Designing a minibinder against a bacterial DUF4256 domain-containing protein

Target sequence: MARGIKGKSLREVTRNGVPSVIGGKKELSPRHKEKLLAALKARFEENMNRHEGIKWSHALAKLEANPKKLWSLNEMERTGGEPDVIEFEKKTGKYIFVDCSEESPSGRRSLSYDRDGEENARDHGFGPRGNAVDMAKAMGIAILTEKRYRELQKLGSFDRGTWSWIRTSRKRRSFGCALSGVCIKGNCEVFVAGGSEPTLGRAFRGLLKV

Starting binder: SKEERARRLAPLFKETYEEYKEKGKSDEELEDIVKNGIDLVMAVMKSSDYEKAKEMVEEIFFG

Predicted complex (target, then binder):
């Protein structure tokens, strides 16, 4: 959407959620927490196919007990990821939240894959806004693995007109390559491409355990 | 080959383009899908030749 020519970005206009670092801590103000929890609840109730074996009240209790994780979810929300809970992991007692926006998160685009990719992109005249690995770390989340991306694609059709960086091994990165994912009508494709080029349609989807 | 992979992947965005067009999405939204296809071709081919990628995508999308 944003042609980028006179700069108007598309859906990169802030998706909401004011960043909240209170007293140097990664913790939401009561107002931001209330707004986030309301959005998460509404999304939960609108997408019940994602929540097999999960009750909102139980997930909410875990969120209330984990303010730093709630901060991370707010970072996912405000960058356009629309996170939602897709699994309860019995062995750890944790709830798995994944970015479930229909298209790749609009506030996380124009990124190289990692620092090496970012440096290479700048050396070749591109202007990346940063890189996915560092941004995910700053948000306190993990970039989806291929396995998790394919699991997400069983819950809906995601990345039908945009695309997402996929967690890429050090070995594959040593060849200058990184994984990307896209899907059309349930046909998921994960493929290898260069790890450097920032594009207006490619972001990353994250995973958070609470 | 990289070109064969690009020609296999770019048509995936064409289907979304046609669906969005039928749903009455804005011209700007449609243009973004085309550009995402061009960017995908460039990334898969590891090429900076925007005009060549644009020609391939337009051929695939519009014939």
């Amino acid at each position: 959407m944003a042609r980028g020519i006179k700069g108007k970005s598309l859906r990169e206009v802030t998706r909401n959620g004011v960043p909240s670092v209170i007293g140097g801590k990664k913790e939401l103000s009561p107002r931001h927490k209330e707004k986030l929890l309301a959005a998460l609840k509404a999304r939960f109730e609108e997408n019940m196919n994602r929540h097999e074996g999960i009750k909102w009240s139980h997930a909410l209790a875990k969120l209330e007990a984990n303010p730093k994780k709630l901060w991370s979810l707010n970072e996912m929300e405000r960058t356009g990821g629309e996170p939602d809970v897709i699994e309860f992991e019995k062995k750890t007692g944790k709830y798995i939240f994944v970015d479930c926006s229909e298209e790749s998160p609009s506030g996380r685009r124009s990124l190289s894959y990692d620092r090496d990719g970012e440096e290479n992109a700048r050396d070749h005249g591109f202007g990346p806004r940063g890189n996915a690995v560092d941004m995910a770390k700053a948000m306190g989340i993990a970039i989806l693995t291929e396995k998790r991306y394919r699991e997400l694609q069983k819950l809906g059709s995601f990345d039908r007109g945009t695309w997402s960086w996929i967690r890429t091994s050090r070995k594959r990165r040593s060849f200058g390559c990184a994984l990307s994912g896209v899907c059309i009508k349930g046909n998921c494709e994960v493929f290898v491409a260069g790890g450097s080029e920032p594009t207006l349609g490619r972001a990353f989807r994250g995973l958070l355990k609470v | 080959s990289k070109e064969e992979r690009a020609r296999r992947l770019a048509p995936l965005f064409k289907e979304t383009y046609e669906e969005y067009k039928e749903k009455g999405k804005s011209d700007e939204e449609l243009e973004d899908i085309v550009k995402n296809g061009i960017d995908l071709v460039m990334a898969v081919m590891k090429s900076s030749d925007y005009e060549k990628a644009k020609e391939m995508v337009e051929e695939i999308f519009f014939g």

All structures and effects on binding described here are computational predictions, not measurements.

1. What happens with L9M, E28Y, E29Q and N36V? Binder Leu9 rests against target Glu189 and Phe191, Asn36 hydrogen-bonds to the target's Gly161 backbone, and neither glutamate has a steady contact. Predicted binding is greatly reduced, and the binder finds no reliable placement. Valine's side chain cannot hydrogen-bond, which may contribute.

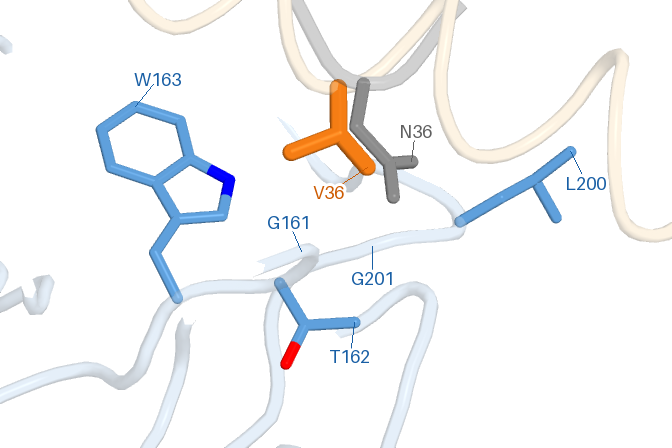
N36V near Gly161, Thr162 and Trp163, with the old side chain gray, the new one orange and target residues blue. Throughout, dashed lines are the polar contacts of just the one model drawn; the text counts only contacts that most of the models share.

2. Is there room for E19Y and L40W? Binder Glu19 forms a salt bridge with target Arg160, while Leu40 lies against target Trp163 and Phe191. The pair is predicted to be very damaging, leaving the docking uncertain. Losing the charge pair or crowding the aromatic rings could be responsible.

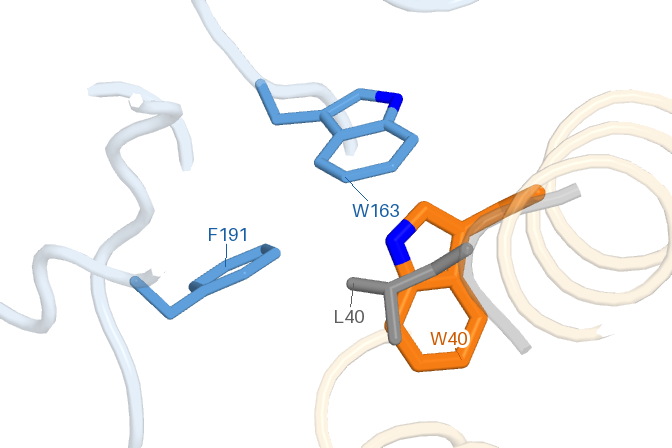
L40W beside target Trp163 and Phe191.

3. How do D32F and A43P fare in the binder's second helix? Asp32 has no stable partner, and Ala43 touches target Trp163. Predicted binding falls sharply, with no dependable pose. Proline lacks the backbone NH that helices rely on, making it a plausible culprit.

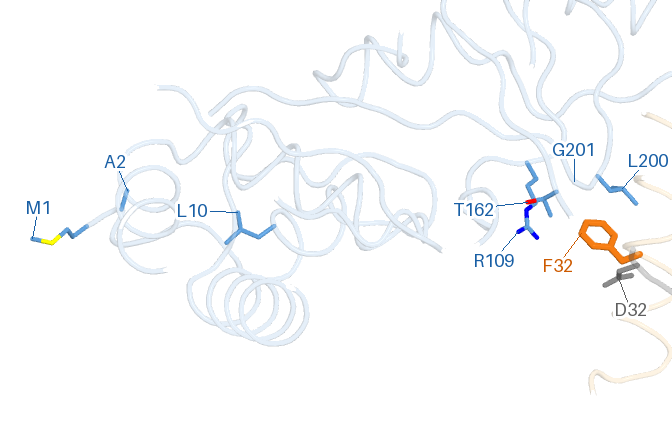
D32F near target Arg109, Thr162 and Leu200.

4. What follows from R8K, E19R, D39T and A43Q? Binder Arg8 and Glu19 pair with target Glu189 and Arg160, respectively; Asp39 touches target Thr199, and Ala43 target Trp163. Predicted binding is much reduced, and the complex is uncertain. Arg19 would face another positive charge, though its effect is not isolated.

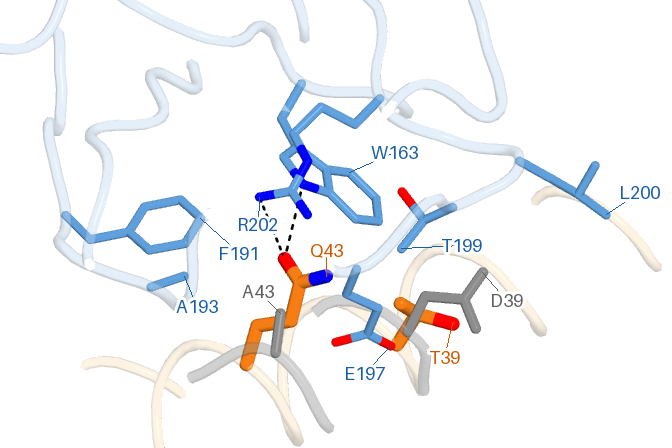
A43Q and D39T near target Trp163, Phe191 and Thr199.

5. What about F13Q with A43H? Binder Phe13, in the first helix, lies against target Gly161, Thr162 and Val182, and Ala43 meets target Trp163. Predicted binding is reduced, without a trustworthy pose. Both replacements bring polar groups to largely nonpolar contacts, which may be unfavorable.

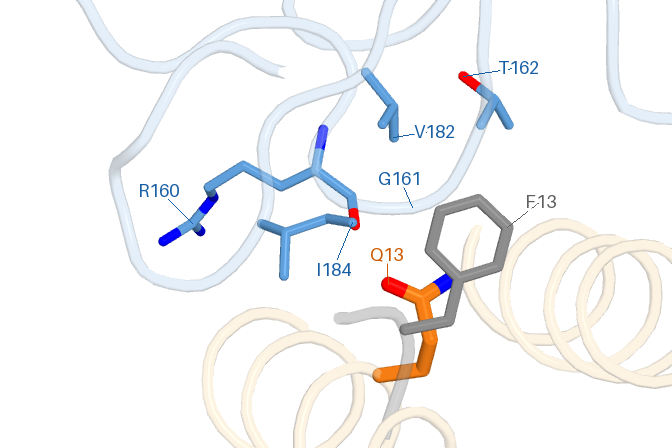
F13Q near target Gly161, Thr162 and Val182.

6. How does the interface respond to N36T and A43V? Binder Asn36 hydrogen-bonds to target Gly161, and Ala43 touches target Trp163. The pair is predicted to be highly advantageous and enters the working design. Thr36 nestles against target Gly161, Thr162 and Trp163, while Val43 reaches target Phe191. The binder shifts, losing its Arg8 salt bridge but hydrogen-bonding Tyr20 to target Glu102. Compact, branched side chains probably fit this surface well, though neither replacement can take sole credit.

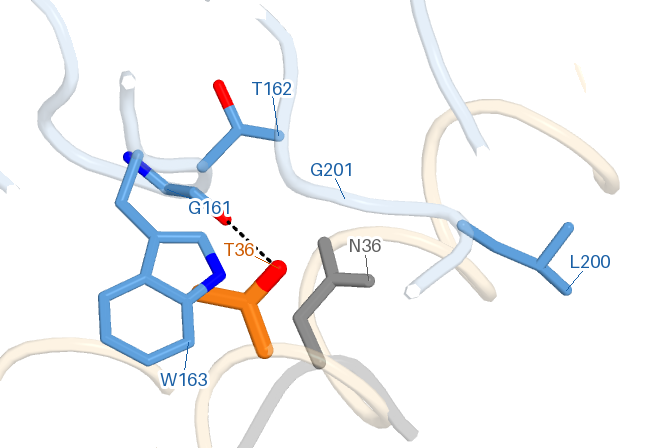
N36T beside target Gly161, Thr162 and Trp163.

7. What does the charge reversal K35E do? In the working design, binder Lys35 leans on target Leu200. Predicted binding is greatly improved, and the replacement is kept. Glu35 still touches that leucine, while binder Glu31 and Asp39 gain salt bridges to target Arg11 and Lys8, respectively. Val43 adds contact with target Trp163. A more negative helix likely suits the target's nearby positive residues.

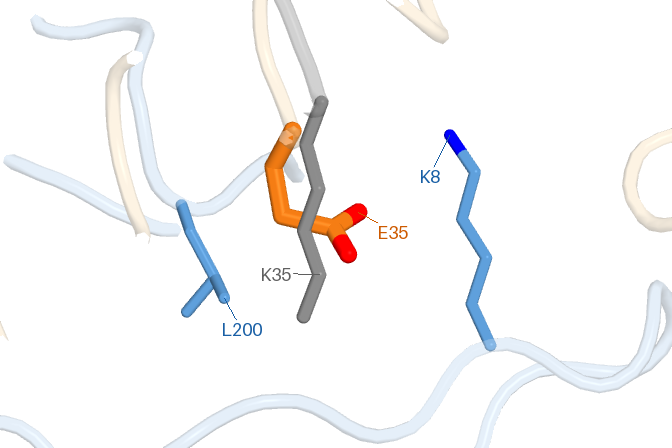
K35E with target Lys8 and Leu200.

8. Do L12V and M56I make a difference? Binder Leu12 touches target Lys185, while Met56, in the third helix, has no lasting target contact. Predicted binding is essentially unchanged, and the candidate is set aside. Val12 touches target Ile184 as well as Lys185, and Ile56 stays out of the interface. Either small hydrophobic residue seems adequate at position 12.

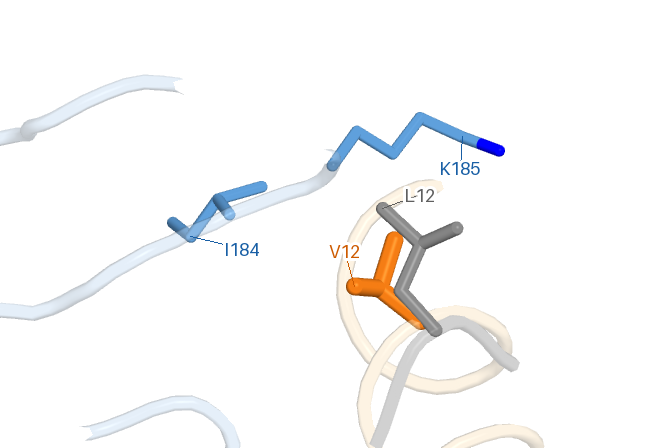
L12V beside target Ile184 and Lys185.

9. Where do F13Y, Y20H, E28L and T36N lead? Binder Phe13 touches target Gly161, Tyr20 hydrogen-bonds to target Glu102 and Glu103, and Glu28 touches target Arg11. Thr36 sits against the target's Gly161–Trp163 loop, hydrogen-bonding to its backbone. The combination is predicted to be very damaging. His20 loses the bond to Glu102, Leu28 leaves Arg11, and the shifted binder loses Val43's contact with target Phe191. Tyr13 keeps its contact and Asn36 even adds a hydrogen bond to Trp163, so an extra bond evidently need not mean a better fit.

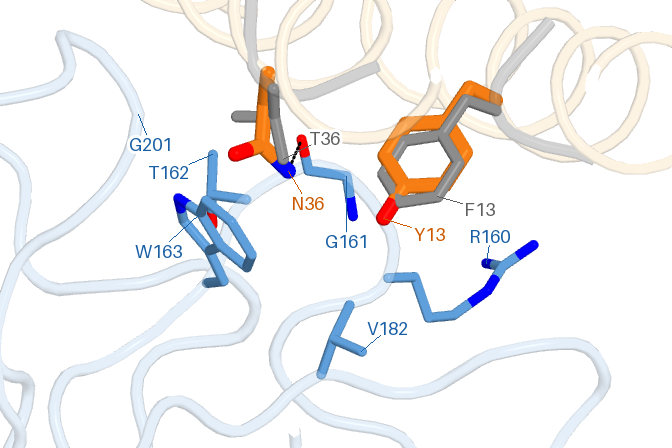
T36N and F13Y near target Gly161, Thr162 and Trp163.

10. What comes of D32N, D39P, S48H and Y50R? Binder Asp32 now pairs with target Arg11 and Arg109, and Asp39 with target Lys8. Ser48 grazes target Lys6, and Tyr50 touches target Lys8. Predicted binding drops steeply. Both aspartates' salt bridges vanish, as does binder Thr16's hydrogen bond to target Arg160. His48 has no steady partner, although Arg50 pairs with target Glu197. Lost negative charge and a proline within the helix may outweigh that gain.

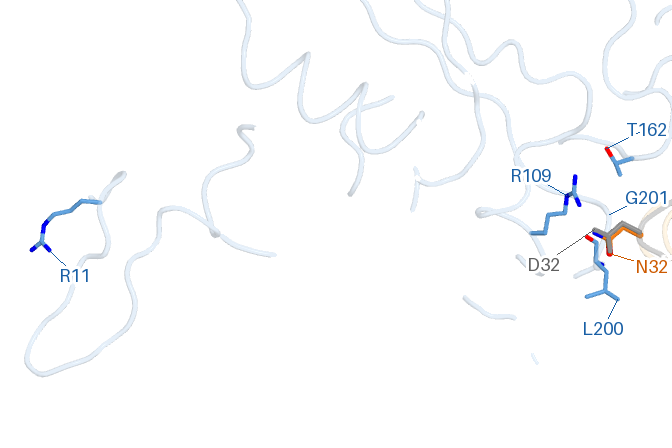
D32N near target Arg11, Arg109 and Leu200.

11. Does shortening a side chain with E28D matter? Binder Glu28 lies against target Arg11. The replacement is predicted to be tolerated, with no clear gain, and is not kept. Asp28 forms a salt bridge with that arginine, but such pairs may add little when water competes for both charges.

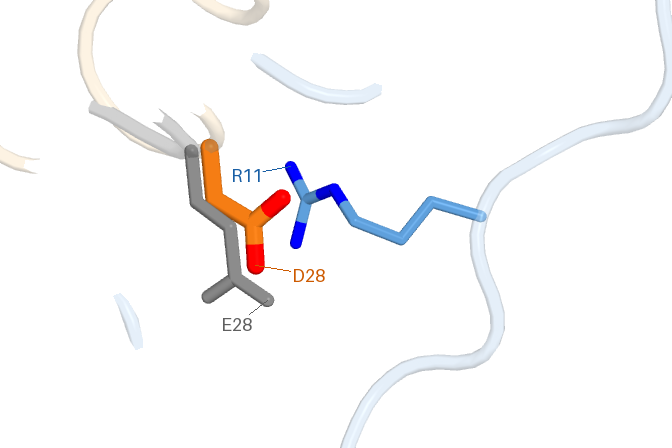
E28D beside target Arg11.

12. What if F13Q and Y20N exchange rings for amides? Binder Phe13 touches target Gly161, while Tyr20 both packs and hydrogen-bonds with target Glu102 and Glu103. Predicted binding is greatly reduced. Gln13 and Asn20 only brush the target, despite a new salt bridge from binder Lys23 to target Glu102. The smaller side chains probably cannot cover the same surface.

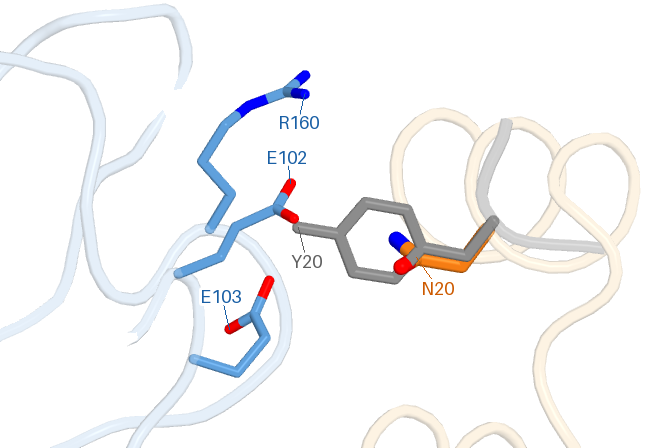
Y20N near target Glu102, Glu103 and Arg160.

13. How does the design take T16Y and E28W? Binder Thr16 rests on target Arg160 and hydrogen-bonds to its backbone, and Glu28 touches target Arg11. These replacements are predicted to be severely damaging, and no convincing pose emerges. Tyrosine may be too long to reproduce threonine's close backbone bond, though tryptophan could also interfere.

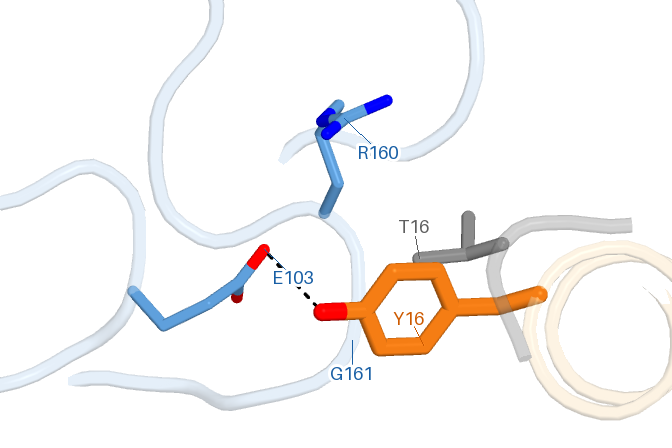
T16Y near target Glu103, Arg160 and Gly161.

14. What is the effect of Y20N, T36G, M42Y and V43R? Binder Tyr20 engages target Glu102 and Glu103, and Thr36 the target's Gly161–Trp163 loop. Met42 skims target Lys6, and Val43 sits on target Trp163, Phe191 and Ala193. Predicted binding is reduced. In a shifted pose, Asn20 loses contact, Gly36 offers only a backbone hydrogen bond, and Tyr42 grazes target Glu197. Arg43 keeps valine's partners but approaches target Arg202. Lost packing and charge repulsion are both plausible causes.

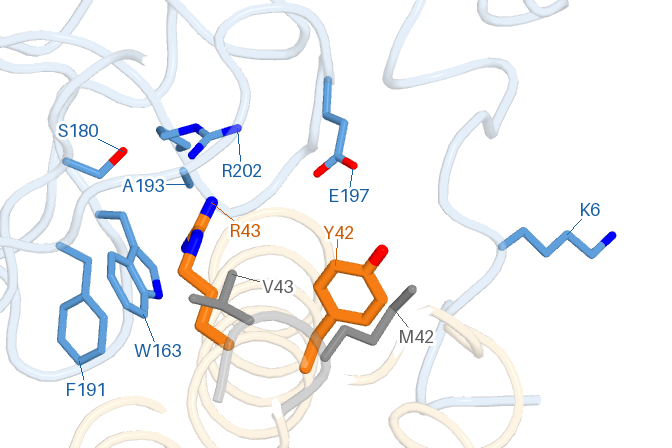
V43R and M42Y near target Trp163, Phe191, Glu197 and Arg202.

15. How do L12V, K23R, D32A and V34L work together? Binder Leu12 touches target Lys185, Lys23 grazes target Glu102, Asp32 pairs with target Arg11 and Arg109, and Val34 has no steady target contact. Predicted binding is improved, and all four replacements are kept. Arg23 forms a salt bridge with Glu102, despite lying near target Arg160. Ala32 gives up its salt bridges, but binder Glu29 takes over at Arg109. Val12 adds target Ile184, while Leu34 remains without a partner. Since L12V appeared neutral earlier, the gain probably comes from the other replacements.

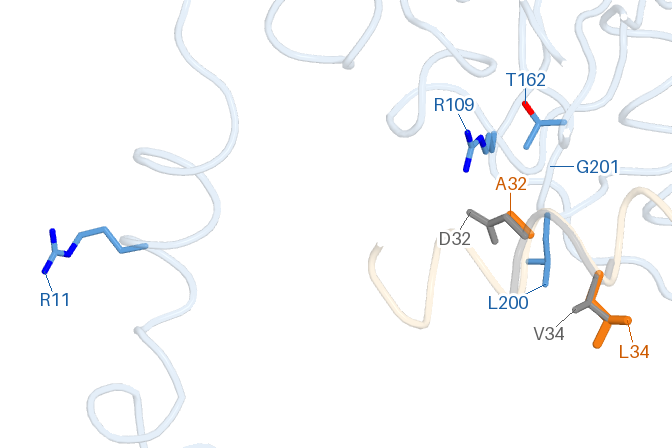
D32A and V34L near target Arg11, Arg109 and Leu200.

The best design carries L12V, K23R, D32A, V34L, K35E, N36T and A43V. Its interface is confidently modelled, and its predicted binding is greatly improved over the start.

Final binder: SKEERARRLAPVFKETYEEYKERGKSDEELEAILETGIDLVMVVMKSSDYEKAKEMVEEIFFG

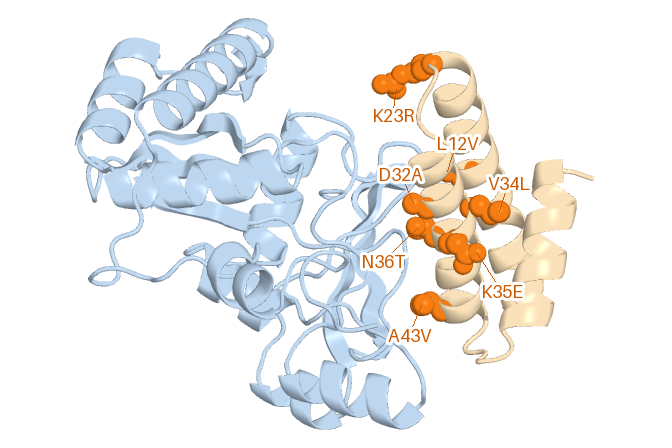
The final complex, with the target pale blue, the binder pale orange and side chains that differ from the start as orange spheres.

For this target, the predictions favor moderately sized hydrophobic residues, binder Leu40 and Val43, against target Trp163 and Phe191, with compact Thr36 on the adjoining Gly161 loop. On the first helix, they favor Phe13 against target Gly161, Thr16 bonding to the target's Arg160 backbone, and Tyr20 reaching target Glu102 and Glu103. Leucine or valine serves at position 12.

Around this core, they favor complementary charges: binder Glu19 by target Arg160, Arg23 by target Glu102, and an acidic second helix. Glu35 has the clearest support, while the charge at position 32 appears dispensable. The predictions argue against prolines in that helix, bulky replacements at 16 or 40, large polar residues at 43, and smaller polar ones at 13 or 20, although each of these warnings comes from replacements made in combination.